Scientist: The starting design is a 69-residue minibinder against an acyl-CoA dehydrogenase/oxidase C-terminal domain-containing protein from the Terrabacteria group.

The target is: MAAVENGRLVVASRALGLAQACLEESVNYAKDRIVLGQAIANYQLVQSKITDMSVGIEAARFLTYRLAWLRDQGVERARKEAGMAKMYAADVAMKSAIDAMQIFGAYSVSDEYPIGRYARNAKVLQIVEGNNDLQRVLIAEYELGIRKEKAKQKV

The binder starts as: NSMAEAAAKGRRIAESGESEEVKARVKELLRQGRDEEQVRYIEEQLGLSFLDAIALAERLWLTVFREER

Computed backbone of the complex, before any changes:
Amino acid sequence: MAAVENGRLVVASRALGLAQACLEESVNYAKDRIVLGQAIANYQLVQSKITDMSVGIEAARFLTYRLAWLRDQGVERARKEAGMAKMYAADVAMKSAIDAMQIFGAYSVSDEYPIGRYARNAKVLQIVEGNNDLQRVLIAEYELGIRKEKAKQKV
Amino acid sequence: NSMAEAAAKGRRIAESGESEEVKARVKELLRQGRDEEQVRYIEEQLGLSFLDAIALAERLWLTVFREER
């Protein structure tokens, strides 16, 4: 598998770890934080954000693990699959960080909690290793049949 | 061999007391921003498939993010 595709895969694995950290911090905080007489884990708007994180992370993990599995099978080029994994995992990490900030409320910007740092890190992941707008173009070109693999240019 | 098996294996290795020197080295590589080297190191030192190595790397990233406050 080409070096650029490996770089996107590794960024995707980092994004998964970050998104999972957002989920775990959110779950812990929601179970401890009391508002209007109960833990906020009991409010459906909080539950909806937890669900979105959980489902999004699982979907991103499938795309990322598929790419890793293709390498184990000896696939030389998987440009579309690498773009999918990197773009989606980074977007899920960012969405998860934003939703976690909403769950934490005003404490999301406090140095006492890592959520603000997670949000900044998630934004970086959308930018590096080919920003997500470039991944969108790449994926669309493959689906439209207007992009050719460059395998013939390799030694 | 399944993706679920890789995820479970990565979690088990990350949370266990085994391979502590390898895991510590991997976390140091992650903190230095040497992302591609850490996955290769996992594959080589633990004899894992690339899928299993990525699953472990994900769990070690989680640990790194939680350890930095």

How does it sit?

Colleague: Every structure and binding effect here is computed, not measured. The binder's fourth helix lies across the target's helices, with Phe50, Leu51 and Ile54 around the target's Leu9, Tyr65 and Ala68, and Phe65 between the target's Arg14, Leu18 and Tyr118. Binder Asp35, Glu43, Glu58 and Arg66 form salt bridges, and Met3 reaches in from the first helix.

Scientist: With the binder's Arg66 to Phe, how does binding compare with the parent, our best design so far?

Colleague: It is predicted to be worse. Salt bridges to the target's Glu24 and Glu25 give way to a ring lying against them and Ala21, probably a poor partner for acids. Binder Phe65 also loses a backbone hydrogen bond to the target's Arg117.

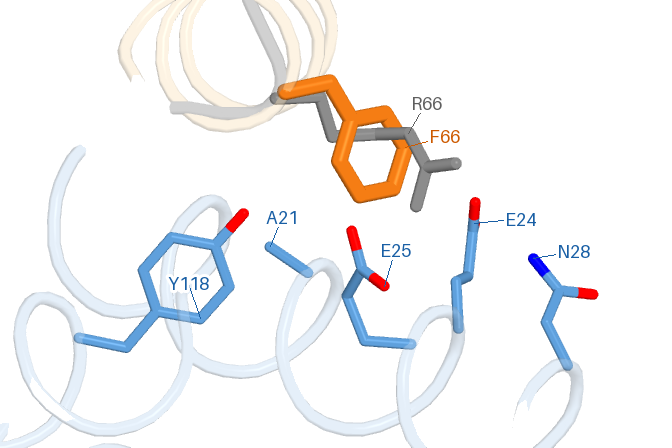
Arg66 to Phe near the target's Glu24 and Glu25, with the old side chain gray, the new one orange and target residues blue. In every panel, a dashed line is a polar contact in that particular model; a bond that most other predictions lack is treated as absent in the text.

Scientist: Would Ile54 to Met bind better or worse?

Colleague: Worse, by prediction. Methionine still reaches the target's Leu9, Ser13 and Ala68 but misses Tyr65, so a branched side chain may fit better. Binder Arg69 also loses its hydrogen bond to the target's Glu112 backbone.

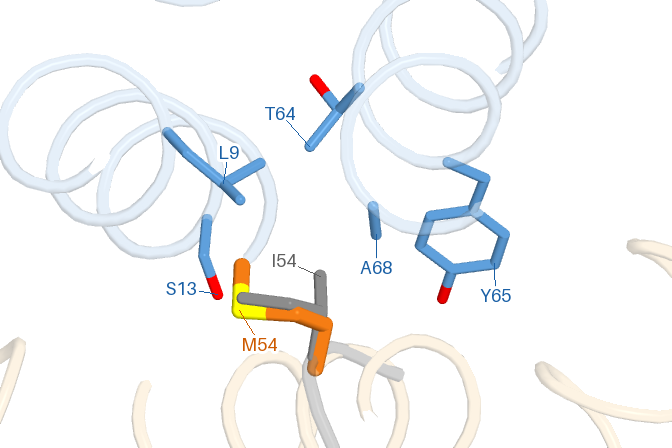
Ile54 to Met among the target's Leu9, Ser13, Tyr65 and Ala68.

Scientist: Would Ala55 to Arg with Arg69 to Val mature affinity?

Colleague: No, predicted affinity falls sharply. Arginine at 55 touches the target's Tyr65, as alanine does, while valine gives up the hydrogen bond to the target's Glu112 and only grazes Arg117. Either replacement could be responsible.

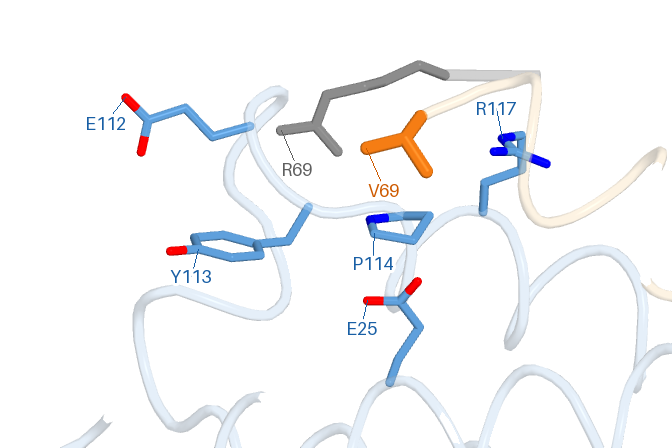
Arg69 to Val near the target's Glu112 and Arg117.

Scientist: Is Arg66 to Thr better, worse or the same?

Colleague: About the same in the prediction, so the parent stays. Threonine loses both salt bridges and hardly reaches the target's Ala21, Glu25 and Tyr118. Those bridges seem dispensable, suggesting that phenylalanine's trouble is its bulky, nonpolar ring.

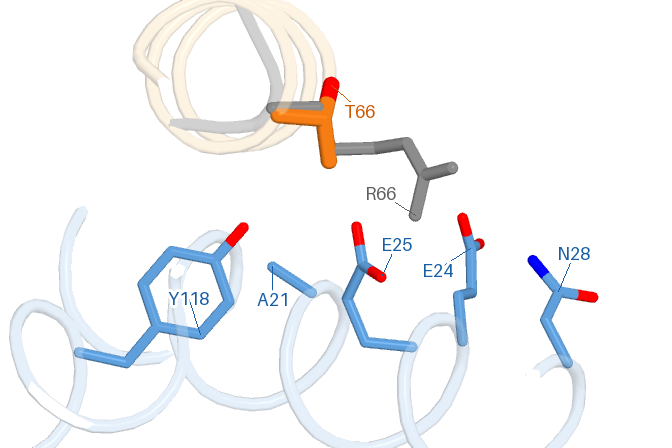
Arg66 to Thr beside the target's Ala21, Glu25 and Tyr118.

Scientist: True or false: Leu51 to Phe with Phe65 to Tyr favors binding.

Colleague: False; predicted binding is far worse. Phenylalanine at 51 keeps leucine's contacts and adds the target's Trp69. Tyrosine gains a hydrogen bond to the target's Arg14 but loses Gly17 and the backbone bond to Arg117. That mixed exchange doesn't readily explain so large a drop.

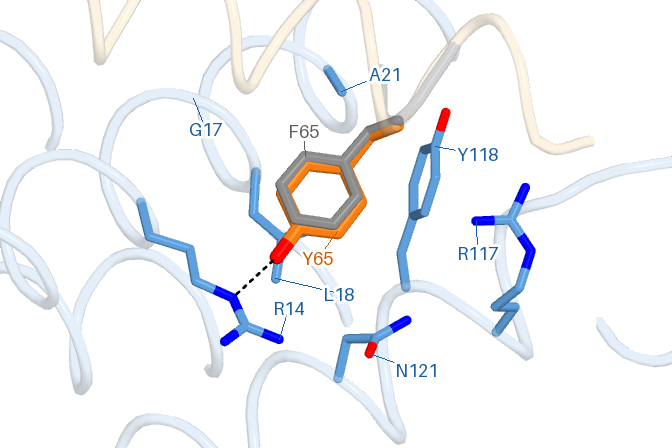
Phe65 to Tyr among the target's Arg14, Gly17, Arg117 and Tyr118.

Scientist: How does the mutant with Phe50 to Thr and Ile54 to Trp compare?

Colleague: It is expected to bind far worse. Threonine adds a hydrogen bond to the target's Asp72 but leaves Leu9, and tryptophan trades the target's Tyr65 for Val10. Farther along, binder Leu62 and Phe65 lose contacts, so reshaping this hydrophobic cluster may shift the helix.

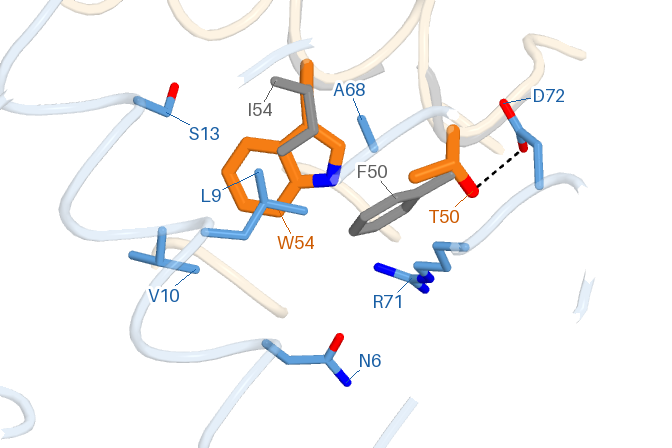
Phe50 to Thr and Ile54 to Trp near the target's Leu9, Val10, Ala68 and Asp72.

Scientist: Would Glu58 to Leu, Leu62 to Asn and Arg66 to Glu together bind better or worse?

Colleague: Far worse, as predicted, and the placement is too uncertain to read new contacts. The mutant removes the salt-bridge partner of the target's Arg61 and the leucine against its Gln20, Ala21 and Glu24. It also puts an acid where the target's Glu24 and Glu25 might repel it.

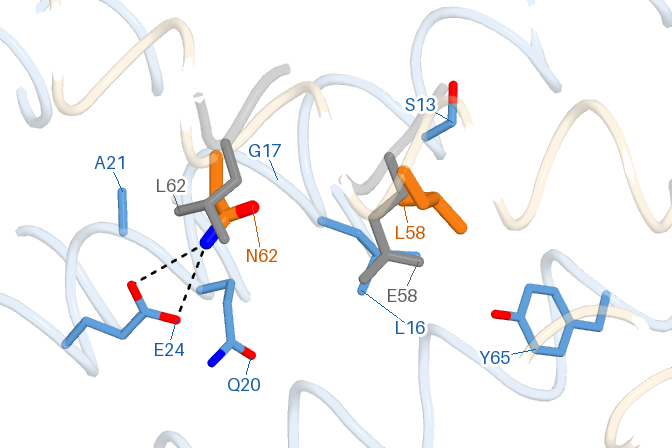
Glu58 to Leu and Leu62 to Asn near the target's Leu16, Gln20, Ala21 and Tyr65.

Scientist: Would Ala7 to His count as affinity maturation?

Colleague: Yes, predicted affinity rises, and this mutant becomes the parent. Alanine, on the first helix, scarcely reaches the target's Tyr65. Histidine rests against both Tyr65 and the target's Arg61 and hydrogen-bonds to each. A polar ring seems well suited to that aromatic and charged pair.

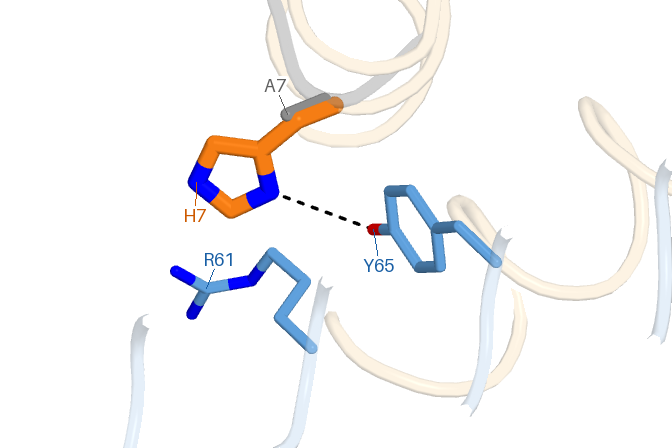
Ala7 to His beside the target's Arg61 and Tyr65.

Scientist: Where do Glu36 to Met, Phe65 to Tyr and Glu68 to Asp leave us?

Colleague: About level in predicted binding, so none is kept. Methionine swaps a hydrogen bond to the target's Gly7 backbone for contact with Asn6 and Val10. Tyrosine loses the target's Gly17, while aspartate's backbone bonds to the target's Arg117. Gains and losses may cancel.

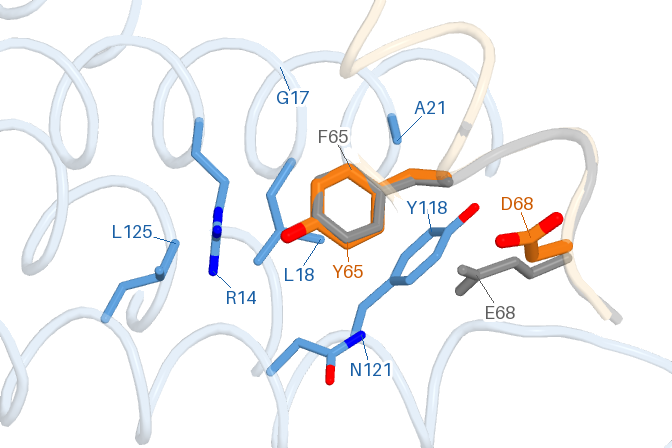
Phe65 to Tyr and Glu68 to Asp near the target's Arg14, Leu18 and Tyr118.

Scientist: True or false: His7 to Trp, Glu36 to Gln and Ile54 to Met together favor binding.

Colleague: False; the prediction is much weaker binding. Tryptophan touches the target's Arg61 and Tyr65 without histidine's hydrogen bonds, and glutamine loses the bond to the target's Gly7. Methionine, already unfavorable alone, again misses the target's Tyr65.

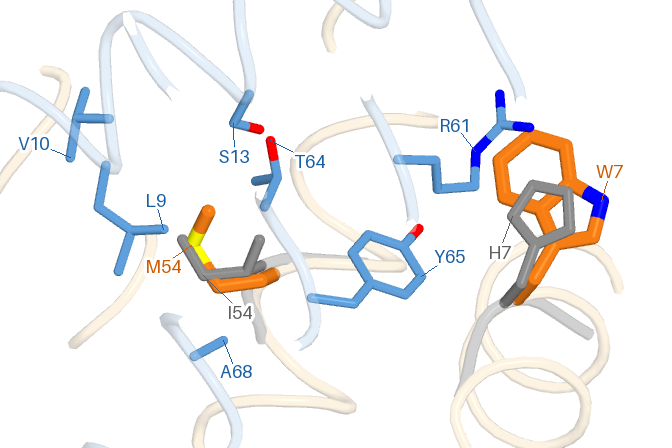
His7 to Trp and Ile54 to Met near the target's Leu9, Arg61 and Tyr65.

Scientist: After Met3 to Phe and Leu30 to Met, how does the binder compare?

Colleague: It is predicted to bind better, and both replacements carry forward. Phenylalanine keeps the target's Phe62, Tyr65 and Arg66 and adds Trp69, a ring in an aromatic patch. Position 30 has no consistent target contact before or after, so phenylalanine is the likelier cause, though it is never tested alone.

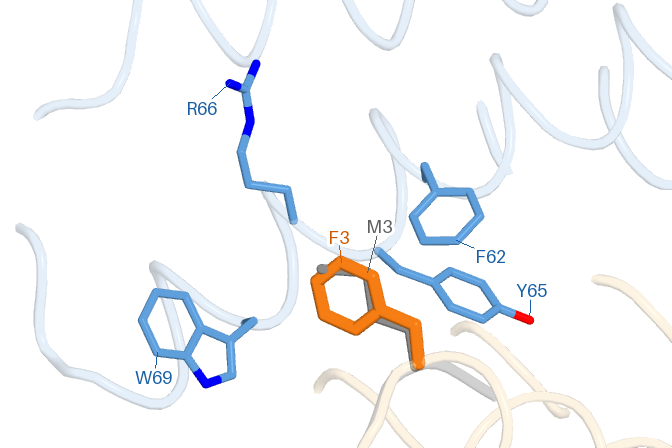
Met3 to Phe against the target's Phe62, Tyr65, Arg66 and Trp69.

Scientist: Would Phe3 to Tyr, Glu58 to Asp and Arg59 to Glu bind better or worse?

Colleague: Worse, according to the prediction. Tyrosine keeps the same neighbors, and position 59 goes from brushing the target's Gln20 to no lasting contact. Aspartate bonds to the target's Ser13 but drops Leu16, Arg61 and Tyr65, perhaps being too short. Binder Ile54 also loses the target's Ser13 and Tyr65.

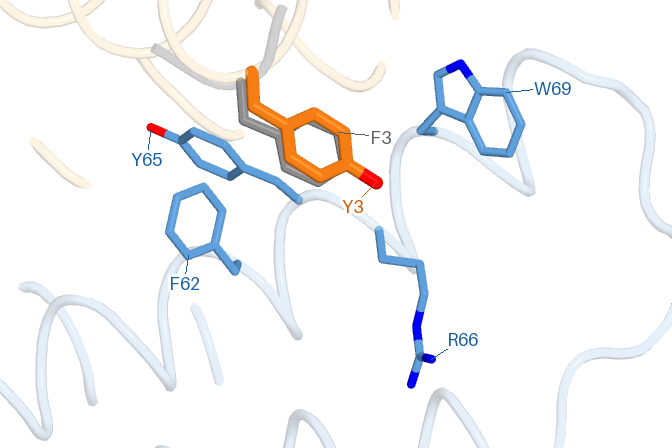
Phe3 to Tyr beside the target's Phe62, Tyr65 and Trp69.

Scientist: Do Asp35 to Glu, Phe50 to Met and Ile54 to Val mature affinity?

Colleague: No, computed affinity stays flat and the parent stands. Glutamate keeps the salt bridge to the target's Arg14, and methionine keeps the target's Leu9, Ala68 and Arg71. Valine loses the target's Ser13 but holds Tyr65. Preserving each position's chemistry probably explains the tolerance.

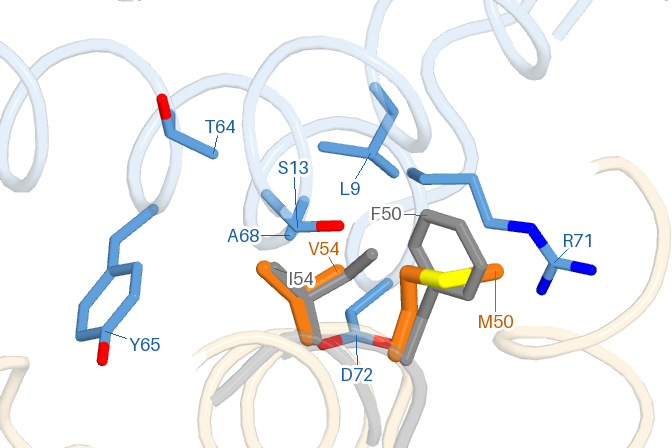
Phe50 to Met and Ile54 to Val near the target's Leu9, Tyr65, Ala68 and Arg71.

Scientist: Is the mutant with Glu58 to Met, Phe65 to Val and Glu68 to Tyr better, worse or the same?

Colleague: Predicted to be worse. Methionine lies against the target's Arg61 and Tyr65 without glutamate's salt bridge or hydrogen bond. Valine retains only the target's Leu18 from the ring's broad pocket. Tyrosine's closer contact with the target's Arg117 apparently cannot compensate.

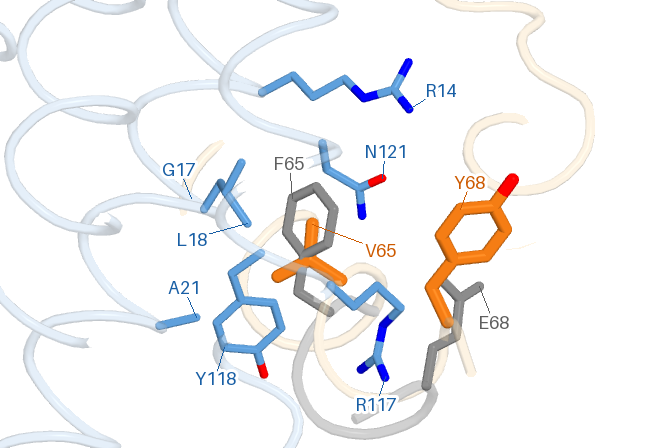
Phe65 to Val and Glu68 to Tyr near the target's Leu18, Arg117 and Tyr118.

Scientist: True or false: Trp61 to Tyr favors binding.

Colleague: False; predicted binding is about unchanged, so it isn't kept. Tyrosine stays against the target's Arg14 and adds Val10 and Ser13. A smaller ring seems sufficient, but extra contacts don't guarantee a gain.

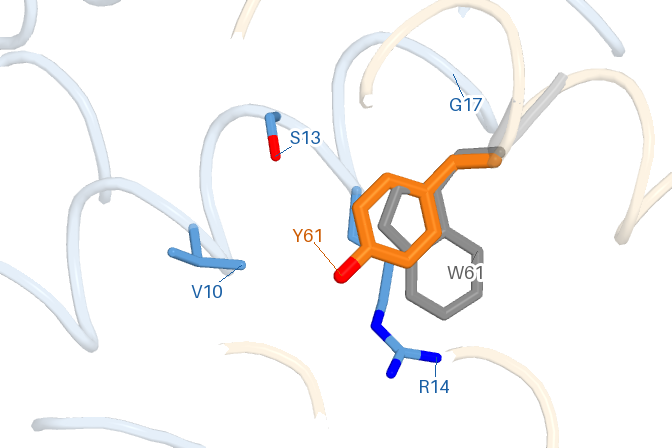
Trp61 to Tyr beside the target's Val10, Ser13 and Arg14.

Scientist: How does Leu51 to Ala compare with the parent?

Colleague: It is modelled as binding worse. Contact with the target's Ala68 and the backbone bond to Asp72 survive, but alanine cannot reach the target's Tyr65. Covering that ring is probably leucine's contribution.

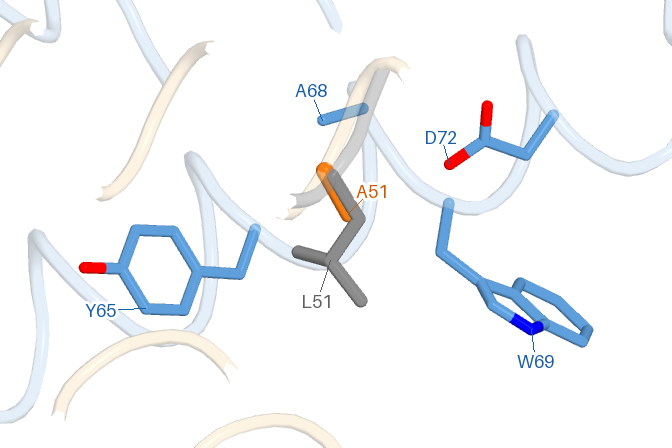
Leu51 to Ala near the target's Tyr65, Ala68 and Asp72.

Scientist: Would His7 to Tyr, Leu62 to Phe and Arg66 to His bind better or worse?

Colleague: Neither; the prediction is about even, and the parent stays. Tyrosine keeps touching the target's Arg61 and Tyr65 but loses the hydrogen bond to Tyr65. Phenylalanine adds the target's Gly17, and histidine trades a salt bridge with the target's Glu24 for a hydrogen bond to Glu25. These may offset one another.

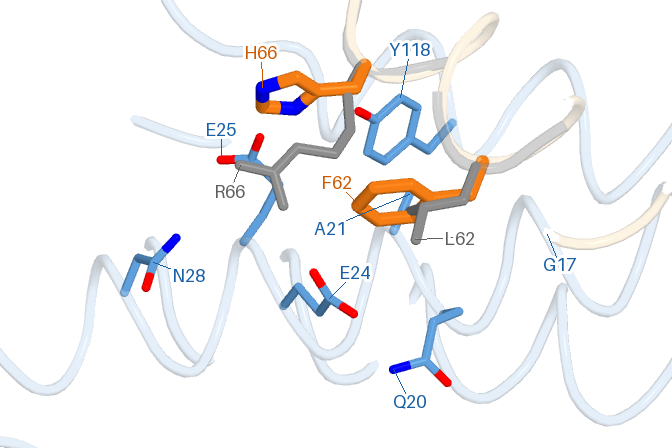
Leu62 to Phe and Arg66 to His near the target's Gly17, Glu24 and Glu25.

Scientist: Would Phe3 to Tyr, Ala55 to Arg and Arg66 to Tyr be affinity-maturing?

Colleague: No, they greatly erode predicted affinity. Tyrosine at 3 loses the target's Phe62 and Tyr65. Arginine hydrogen-bonds to that Tyr65 while binder His7 loses both it and the target's Arg61, so arginine may be crowding out the first helix. Tyrosine at 66 replaces the salt bridge to the target's Glu24 with a hydrogen bond.

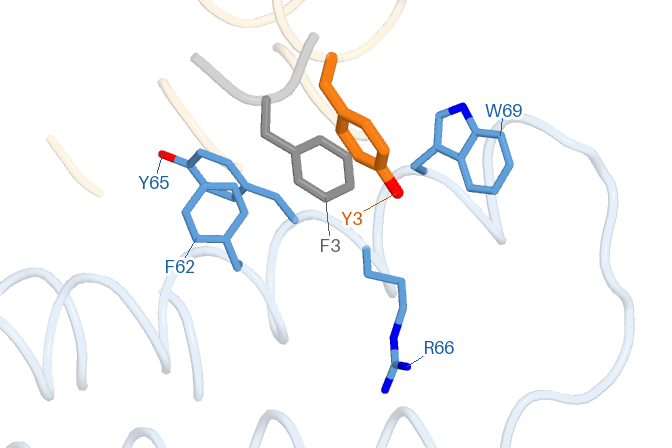
Phe3 to Tyr near the target's Phe62, Tyr65, Arg66 and Trp69.

Scientist: And Gln38 to Ala, Trp61 to Phe and Phe65 to Tyr: better, worse or the same?

Colleague: Better in the prediction, so all three are kept. Alanine gives up a faint contact with the target's Val10, and phenylalanine adds the target's Ser13 to Arg14. Tyrosine keeps the whole pocket, Gly17 included, and hydrogen-bonds to the target's Arg14, as does the backbone of binder Met30. No replacement can take sole credit, and this tyrosine also appears in level and much poorer mutants.

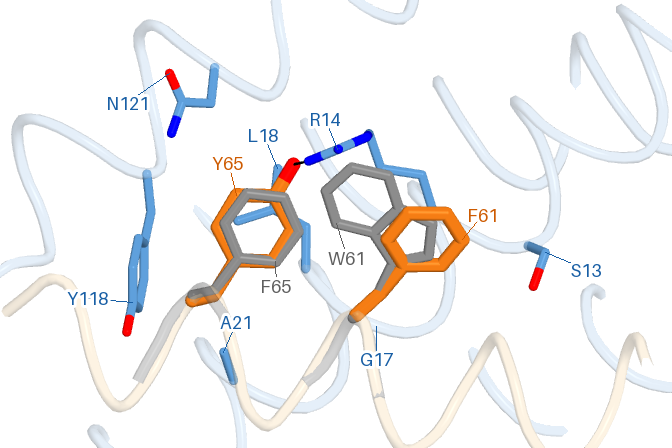
Trp61 to Phe and Phe65 to Tyr around the target's Ser13, Arg14 and Tyr118.

Scientist: Which design is best overall?

Colleague: That last mutant, with a confidently modelled interface and far better predicted binding than the start. It carries Met3 to Phe, Ala7 to His, Leu30 to Met, Gln38 to Ala, Trp61 to Phe and Phe65 to Tyr.

Its sequence is: NSFAEAHAKGRRIAESGESEEVKARVKELMRQGRDEEAVRYIEEQLGLSFLDAIALAERLFLTVYREER

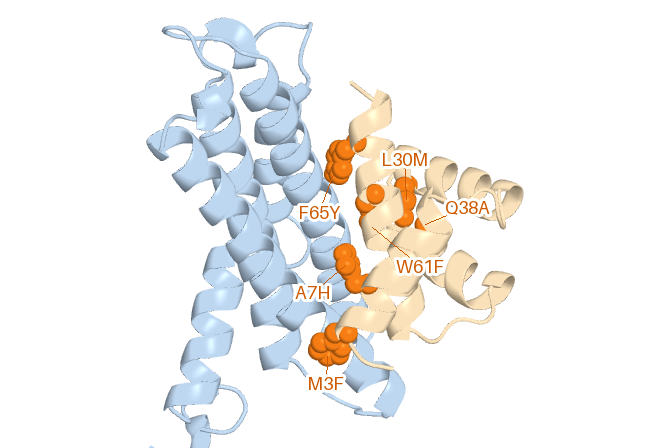
The final complex, with the target pale blue, the binder pale orange and side chains that differ from the start as orange spheres.

Scientist: So what does this target want from a binder?

Colleague: The predictions favor surrounding the target's Tyr65 with the binder's phenylalanine at 3, histidine at 7, leucine at 51, small alanine at 55 and a branched hydrophobic residue at 54. They also favor a sizeable hydrophobic residue at 50, glutamate at 58 to reach the target's Arg61, and a nonpolar residue at 62. Around the target's Arg14, the best designs have an acid at 35 and rings at 61 and 65.

They disfavor alanine at 51, methionine at 54 and phenylalanine at 66, although the salt bridges at 66 appear optional. Tyrosine at 3, arginine at 55, valine at 65 and losing glutamate at 58 also look worth avoiding, though that evidence comes only from combined replacements.